# Side-chain chemistry at a nanobody interface with a type II methyltransferase

The site on this type II methyltransferase posed a problem of mixed chemistry. Leucines, a methionine and the C-terminal phenylalanine lay among glutamates and arginines, so a binder had to cover nonpolar surface while accommodating the charges beside it. All structures and binding effects described here were predicted by computation, and none was measured experimentally.

Target sequence: MTKLYNGDCRTIIKDIKPENCIVVTDPPFNVGYHYNSYSDNMAEADYYKMLDEVLSGQFVIIHYPESIYKLAIHKRQAPEKVVSWVYNSNTGKQHRDIAFFNIKPDFSKVRQPYKNPDDKRIAERIRGGAEGAKLYDWWEINQVKNVSKEKTEHPCQMPLEVMMNIIGILPEGYTILDPFMGSGTTGEACRLLERDFIGIELDRKYFKIAKNRIESLLF

Starting nanobody: QVQLVESGGGLVQAGGSLRLSCAASGLTFRNYHVGWFRQAPGKEREFVAAIFLLGVIRYADSVKGRFTISRDNSKNTQYLQMNSLKPEDTAVYYCAAGSYTYSVRLEEFDYWGQGTQVTVSS

Folding the sequences together gives this model.
């Protein structure tokens, strides 16, 4: 089951009242608020208030570490687990964290290539049919290369591998809800992993991009 | 230079079995989505089976329960075991591989084999 909505996530969540969900999302910075008023603590407070409304119960947030710390302070709750996602960037922002709130992820459900395949013990395991190491809690995964000099603005597309790893270690039997689905990578991962998905996107252009991407899958 | 080479095609009677193999050079299948597609005369190429990220296996509805895709990383080879073959399975079968970033659509598989003919007689 895949359900896609174009609109404001707070309005849509109130209307559809989704049950049995895990929220998985990479929320936008400054949703409807201006952050860069130099003493504008109200804009920042309003941002985290909005995040607190949307991110409740079992949820996974992908964000810069500093933003995750501010959310945790606002909720007065620490995440159960954090994964570090690192990548090459020509900026000073070369990683993001993936924080699991009220969820115990199972890293054994996902296998990754061994880091040292030439080690004698590892080579023996591979010859014996081993699929790889248990997924690490740090991931080196390059960002999707949207030509950095493109003339038009495009949303930052999440790598499929990142979303596959996140959803792959989550408990079974839940609908995945992405209230800020952007270009729809979470929905693609859900289709691959046979997870029920609800995706919400405010911007009509990005909604159409996400809908087309999810509907054009081979299966 | 990447090369995918299929083998194991041929003529078989309905109800029979075939095992297709695809060996790769110039890439390591472990690091790619891998799959099988087929094209019957006068029809568009269609999805048959794939192994995606995390070892996720998907089949077209028309082959579920009859076909099994597998991969042997030590031999850099993928396989398609085809059982209970039907005349409508007659096609050229193609091995394919695509980047971990994209390969859930036909146009996102970057590397293709030459194809191997499978003919199922009634």
């Amino acid at each position: 089951m895949t359900k896609l909505y174009n609109g404001d996530c707070r309005t849509i969540i109130k209307d559809i009242k989704p049950e049995n969900c895990i929220v998985v999302t990479d929320p936008p910075f400054n949703v409807g608020y201006h952050y860069n008023s130099y003493s504008d603590n109200m804009a920042e407070a309003d941002y985290y208030k909005m995040l607190d409304e949307v991110l409740s119960g079992q949820f996974v947030i992908i964000h810069y570490p500093e933003s995750i710390y501010k959310l945790a302070i606002h909720k007065r709750q620490a995440p159960e687990k954090v994964v570090s996602w690192v990548y090459n960037s020509n900026t000073g922002k070369q990683h993001r964290d993936i924080a699991f709130f009220n969820i115990k992820p199972d890293f054994s459900k996902v296998r990754q290539p061994y880091k040292n395949p030439d080690d004698k013990r590892i080579a023996e395991r591979i010859r014996g049919g081993a699929e790889g190491a248990k997924l690490y809690d740090w991931w080196e995964i390059n960002q999707v290369k949207n030509v950095s000099k493109e003339k038009t603005e495009h949303p930052c597309q999440m790598p499929l591998e990142v979303m596959m790893n996140i959803i792959g270690i989550l408990p079974e039997g839940y609908t995945i809800l992405d209230p800020f689905m952007g270009s729809g990578t979470t929905g693609e991962a859900c289709r691959l992993l046979e997870r029920d998905f609800i995706g919400i996107e405010l911007d009509r252009k990005y909604f159409k991009i996400a809908k087309n991407r999810i509907e054009s899958l081979l299966f | 230079q990447v090369q995918l080479v299929e083998s194991g095609g041929g003529l078989v009677q309905a109800g029979g079995s075939l095992r297709l193999s695809c060996a790769a050079s110039g890439l390591t299948f472990r690091n790619y989505h891998v799959g099988w597609f087929r094209q019957a005369p006068g029809k568009e190429r269609e999805f048959v089976a794939a192994i995606f990220l995390l070892g996720v296996i998907r089949y077209a509805d028309s082959v579920k329960g009859r076909f099994t895709i597998s991969r042997d990383n030590s031999k850099n080879t993928q396989y398609l075991q085809m059982n209970s073959l039907k005349p409508e399975d007659t096609a050229v079968y193609y091995c394919a591989a695509g980047s971990y970033t994209y390969s859930v659509r036909l146009e996102e598989f970057d590397y293709w084999g030459q194809g191997t003919q499978v003919t199922v007689s009634s």

Numbering runs sequentially along each chain and follows no antibody scheme. The binder residues discussed are numbered 107 or lower, and the target residues 110 or higher. Each variant was made from, and compared with, the best design up to that point, called the baseline.

## CDR2 and CDR3 around the target's C-terminal region

The first variant combined Arg58 to Met with Thr101 to Tyr, and predicted binding was greatly reduced. Arg58 had formed a salt bridge with target Glu194, donated a hydrogen bond to the Leu192 backbone and rested against Phe219, while Thr101 only grazed Val144 and Leu160. Methionine could supply neither polar bond, but the variant had no reliable pose, and the tyrosine may also have contributed.

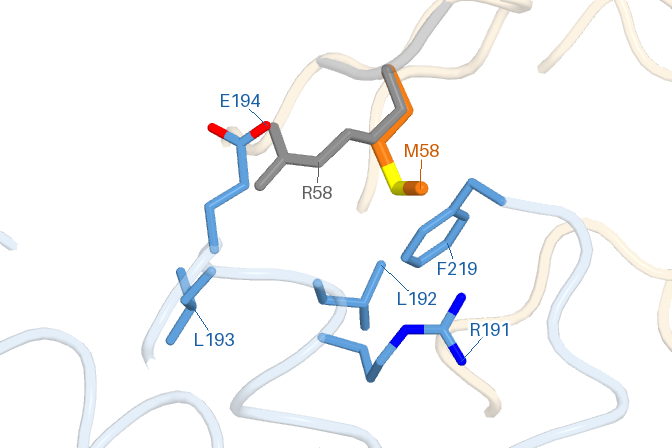
Arg58 to Met, overlaid on the earlier pose near Leu192, Glu194 and Phe219, with the old side chain gray, the new one orange and target residues blue. In every panel, a dashed line is a polar contact in that particular model; some don't hold up in repeat predictions, and the text doesn't count them.

Tyr100 to Arg was computed to be strongly unfavorable. The tyrosine had made only faint contact with target Leu160 and Glu161, which did not explain why the variant could not be placed with confidence.

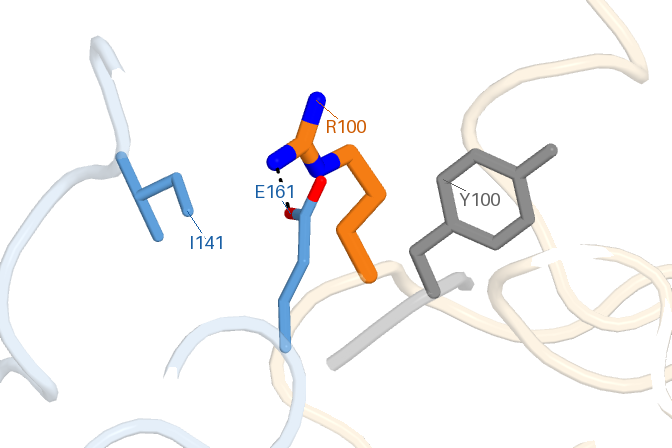
Tyr100 to Arg, with target Ile141 and Glu161.

Leu106 to Ile was predicted to be harmless, though no better. Both isomers merely brushed target Leu218, and binder Tyr102 gained a contact with Glu150. The starting design remained the baseline.

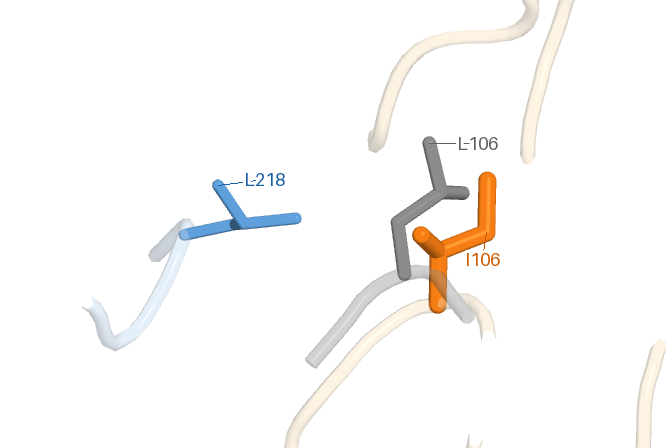
Leu106 to Ile beside target Leu218.

Arg105 to Leu brought a large predicted loss. The arginine had paired with target Glu188 and hydrogen-bonded to Ser216 and the Arg213 backbone. Leucine left no dependable pose, suggesting that these bonds outweighed any repulsion from the nearby charge of Arg213.

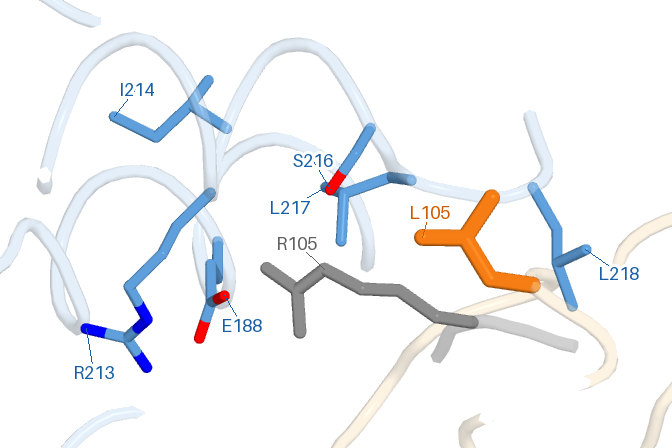
Arg105 to Leu, overlaid on the earlier pose near target Glu188, Arg213 and Ser216.

Arg58 to Thr with Leu106 to Tyr was predicted to be very harmful. Threonine was uncharged and probably too short to replace the arginine's bonds to Glu194 and Leu192, while tyrosine added bulk and polarity near Leu218. Either could have accounted for the uncertain pose.

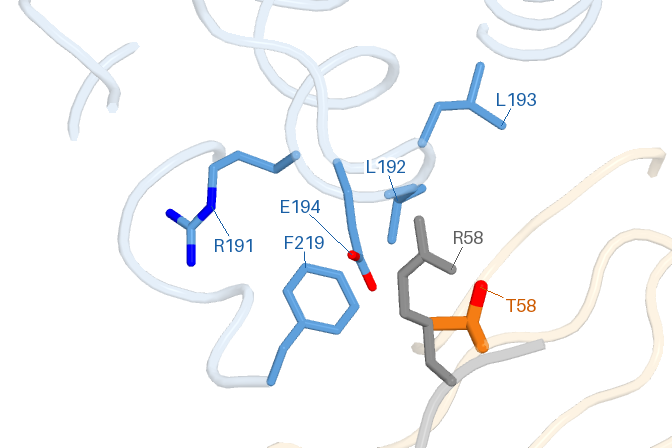
Arg58 to Thr, with target Leu192, Glu194 and Phe219.

## CDR2 and the helix bearing Met164

With Leu54 to Lys and Arg105 to Lys, predicted binding fell sharply. Leu54 had nestled against target Val110 and Met164, a nonpolar setting likely to disfavor a charge. Lys105 kept its charge but lacked the branched group with which arginine reached several partners. No convincing complex emerged, and the two effects could not be separated.

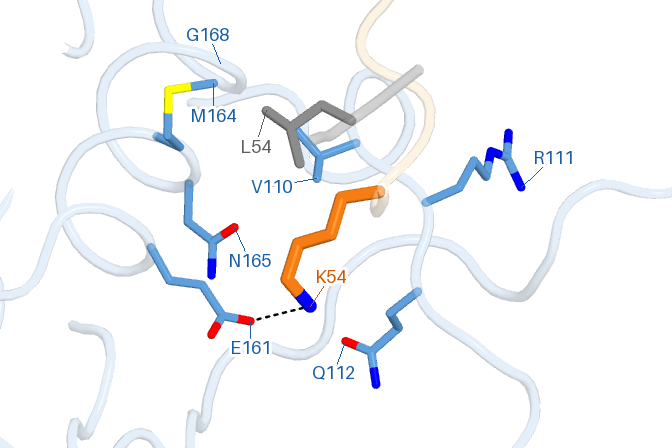
Leu54 to Lys, with target Val110 and Met164.

Pairing Leu53 to Arg with Arg58 to Leu also gave a large predicted loss. Leu53 had lain against target Glu161 and Met164, but without a trustworthy pose it was unclear whether arginine could use that glutamate. Leucine at 58, meanwhile, could not maintain the salt bridge to Glu194.

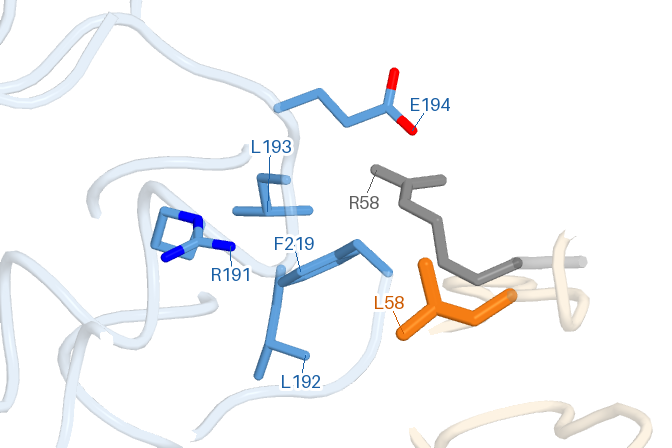
Arg58 to Leu, with target Leu192, Glu194 and Phe219.

Leu53 to His was predicted to be helpful and entered the baseline. Histidine preserved the contacts with Glu161 and Met164 and added a hydrogen bond to target Asn165, while binder Tyr100 gained a backbone hydrogen bond with Glu161. A ring that could both pack and hydrogen-bond apparently suited this partly polar helix face.

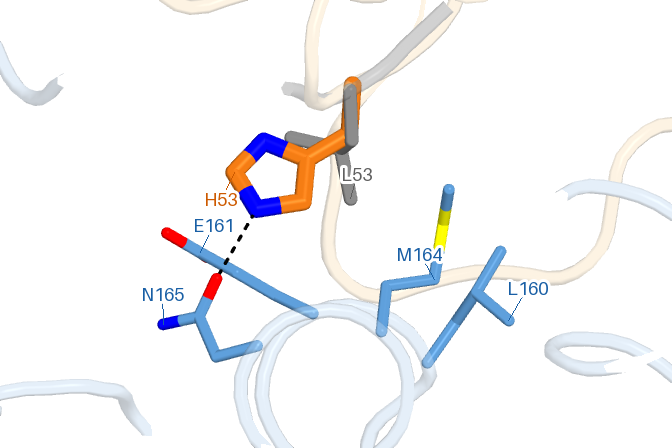
Leu53 to His, with target Glu161, Met164 and Asn165.

## The glutamates facing CDR2 and CDR3

On the His53 baseline, Arg105 to Leu with Glu107 to Asp was computed to be highly unfavorable. Glu107 had scarcely reached target Lys149, whereas Arg105 had bonded to Glu188 and its neighbors. The leucine had already left the pose unresolved on its own, making it the likelier cause here.

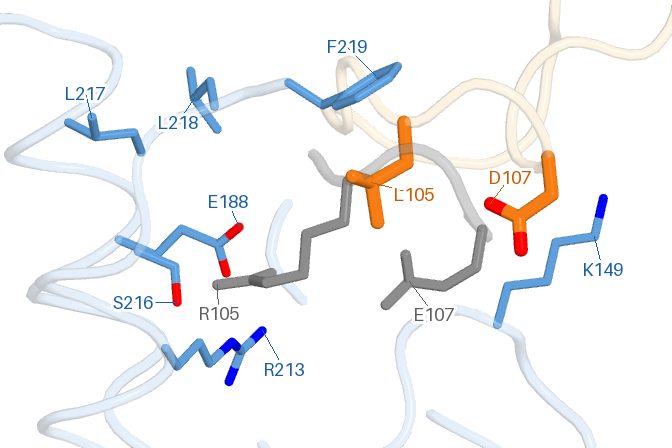
Arg105 to Leu and Glu107 to Asp, with target Lys149, Glu188, Arg213 and Ser216.

Arg58 to Lys produced a large predicted gain and was carried forward. Lysine retained the Glu194 salt bridge, the hydrogen bond to the Leu192 backbone and the contact with Phe219. It also settled against Leu192, which binder Val56 ceased to touch. The slimmer side chain may have fitted this nonpolar surface better while still delivering the charge that methionine, threonine and leucine lacked.

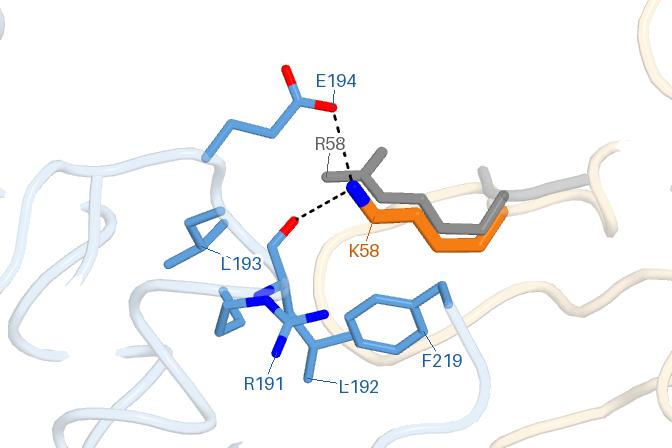
Arg58 to Lys, with target Leu192, Glu194 and Phe219.

Ile57 to Ala with Tyr100 to Arg greatly reduced predicted binding. Arg100 formed a salt bridge with target Glu161, but the tyrosine's packing and backbone hydrogen bond there disappeared, as did the packing of Arg105 against Arg213. Neither residue at 57 made lasting contact with the target, so any effect of the alanine was presumably indirect.

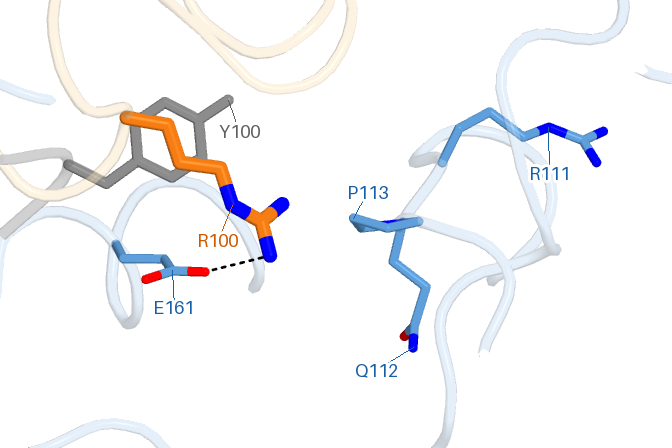
Tyr100 to Arg, with target Pro113 and Glu161.

Predicted binding was improved by Tyr100 to Arg with Leu106 to Phe, and both substitutions joined the baseline. This time Arg100 added the Glu161 salt bridge while keeping the packing and backbone hydrogen bond. Phe106, like leucine, only skimmed Leu218, and binder Thr101 lost contact with Val144. Because Arg100 had fared poorly in other backgrounds and Phe106 was never tested alone, neither could take sole credit.

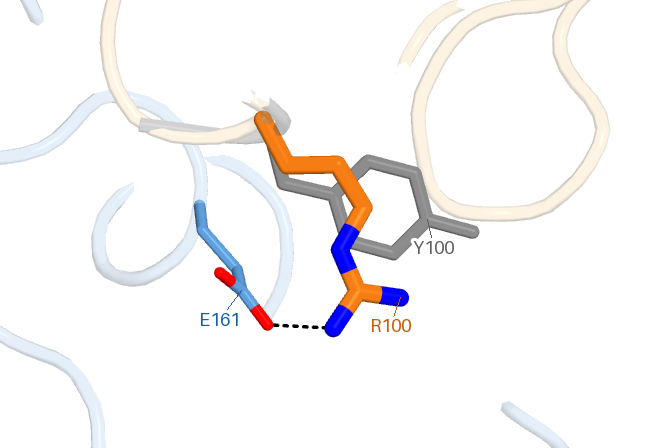
Tyr100 to Arg beside target Glu161.

## CDR1 and the CDR3 contacts with Leu160, Leu217 and Leu218

Arg30 to Phe with Val104 to Trp was predicted to be severely harmful. In the baseline, Arg30 touched target Pro113, while Val104 sat against Leu217 and shared a backbone hydrogen bond with Leu218. Tryptophan may have been too large for that space, but no credible pose was available to distinguish its effect from that of Phe30.

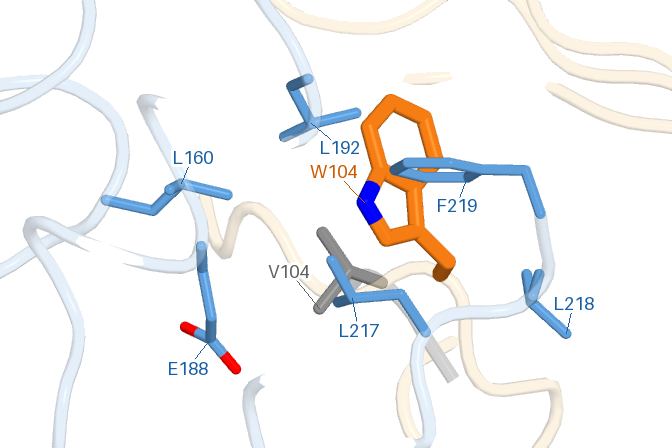
Val104 to Trp, overlaid on the earlier pose near target Leu192, Leu217 and Leu218.

A large predicted loss followed Arg30 to Leu with Thr101 to Asp. Thr101 had contacted target Pro159 and hydrogen-bonded with Leu160 through the backbone, whereas aspartate lost both interactions and placed a negative charge near Glu161. The pose shifted: Leu30 left Pro113 for Tyr114, Ile126 and Glu131, and binder Thr28 and Asn31 found new contacts, while Glu161 lost its packing with His53 and its backbone bond with Arg100. Repulsion was a plausible cause, though Leu30 may have shared in the shift.

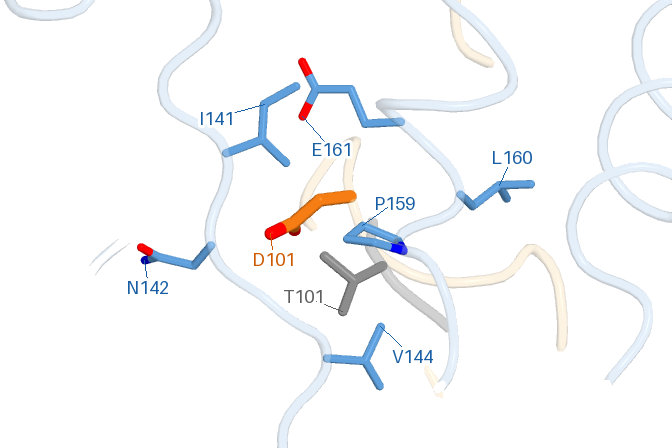
Thr101 to Asp, with target Pro159, Leu160 and Glu161.

Phe106 to Tyr was computed to be strongly unfavorable, leaving the binder's position uncertain. The added hydroxyl may have been poorly accommodated, but phenylalanine's marginal contact with target Leu218 did not explain so large an effect.

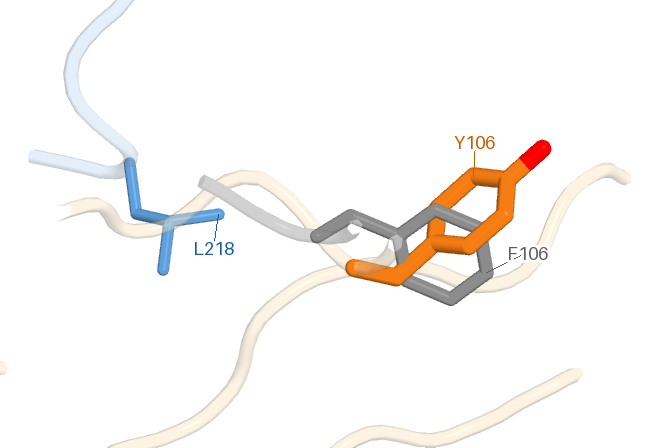
Phe106 to Tyr, overlaid on the earlier pose beside target Leu218.

Val104 to Ala markedly reduced predicted binding. Alanine only grazed Glu188, Leu217 and Leu218, losing valine's packing and backbone hydrogen bond. The adjacent Arg105 also lost its Glu188 salt bridge and its bond to the Arg213 backbone, suggesting that valine had helped hold this stretch of CDR3 in place.

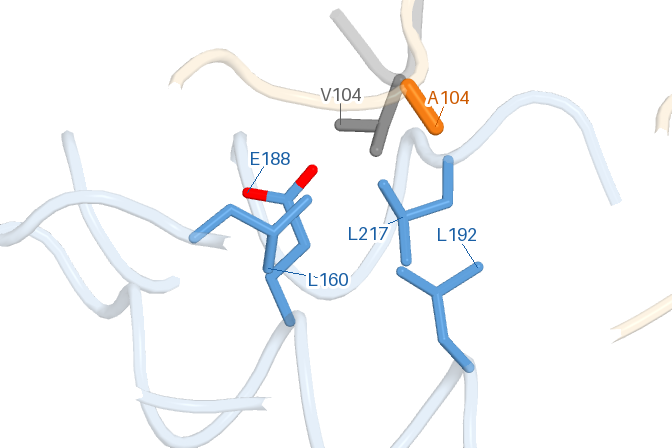
Val104 to Ala, with target Glu188, Leu192 and Leu217.

## The interface as a whole

The best design carried Leu53 to His, Arg58 to Lys, Tyr100 to Arg and Leu106 to Phe. Its interface was modelled with confidence, and its predicted binding was greatly improved over the start.

Final nanobody: QVQLVESGGGLVQAGGSLRLSCAASGLTFRNYHVGWFRQAPGKEREFVAAIFHLGVIKYADSVKGRFTISRDNSKNTQYLQMNSLKPEDTAVYYCAAGSRTYSVRFEEFDYWGQGTQVTVSS

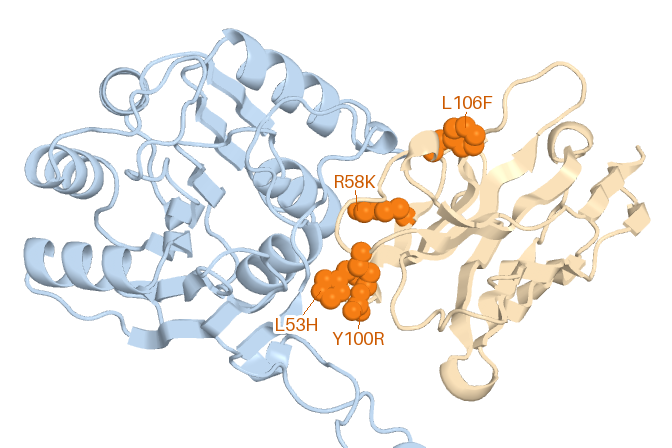
The final complex, with the target pale blue, the binder pale orange and the side chains that differ from the start as orange spheres.

The predictions favored positive charges on the binder facing the target's glutamates: lysine at 58 for Glu194, arginine at 105 for Glu188 and, conditionally, arginine at 100 for Glu161. That last choice helped only in a variant that also carried Phe106 and preserved the backbone bond to Glu161. Histidine at 53 suited the boundary between Met164 and Asn165.

On the nonpolar surface, the predictions favored a medium-sized valine at 104 against Leu217. The best model also placed Leu54 and Val56 against Met164, Phe52 against Leu192 and Phe219, and framework Phe37 and Phe47 against Leu218, although none of these was varied alone.

The predictions argued against removing the charge at 105, shrinking Val104 and placing tyrosine at 106. With less certainty, because these substitutions came only in pairs, they also disfavored uncharged residues at 58, lysine at 54 or 105, tryptophan at 104 and an acidic residue at 101 near Glu161.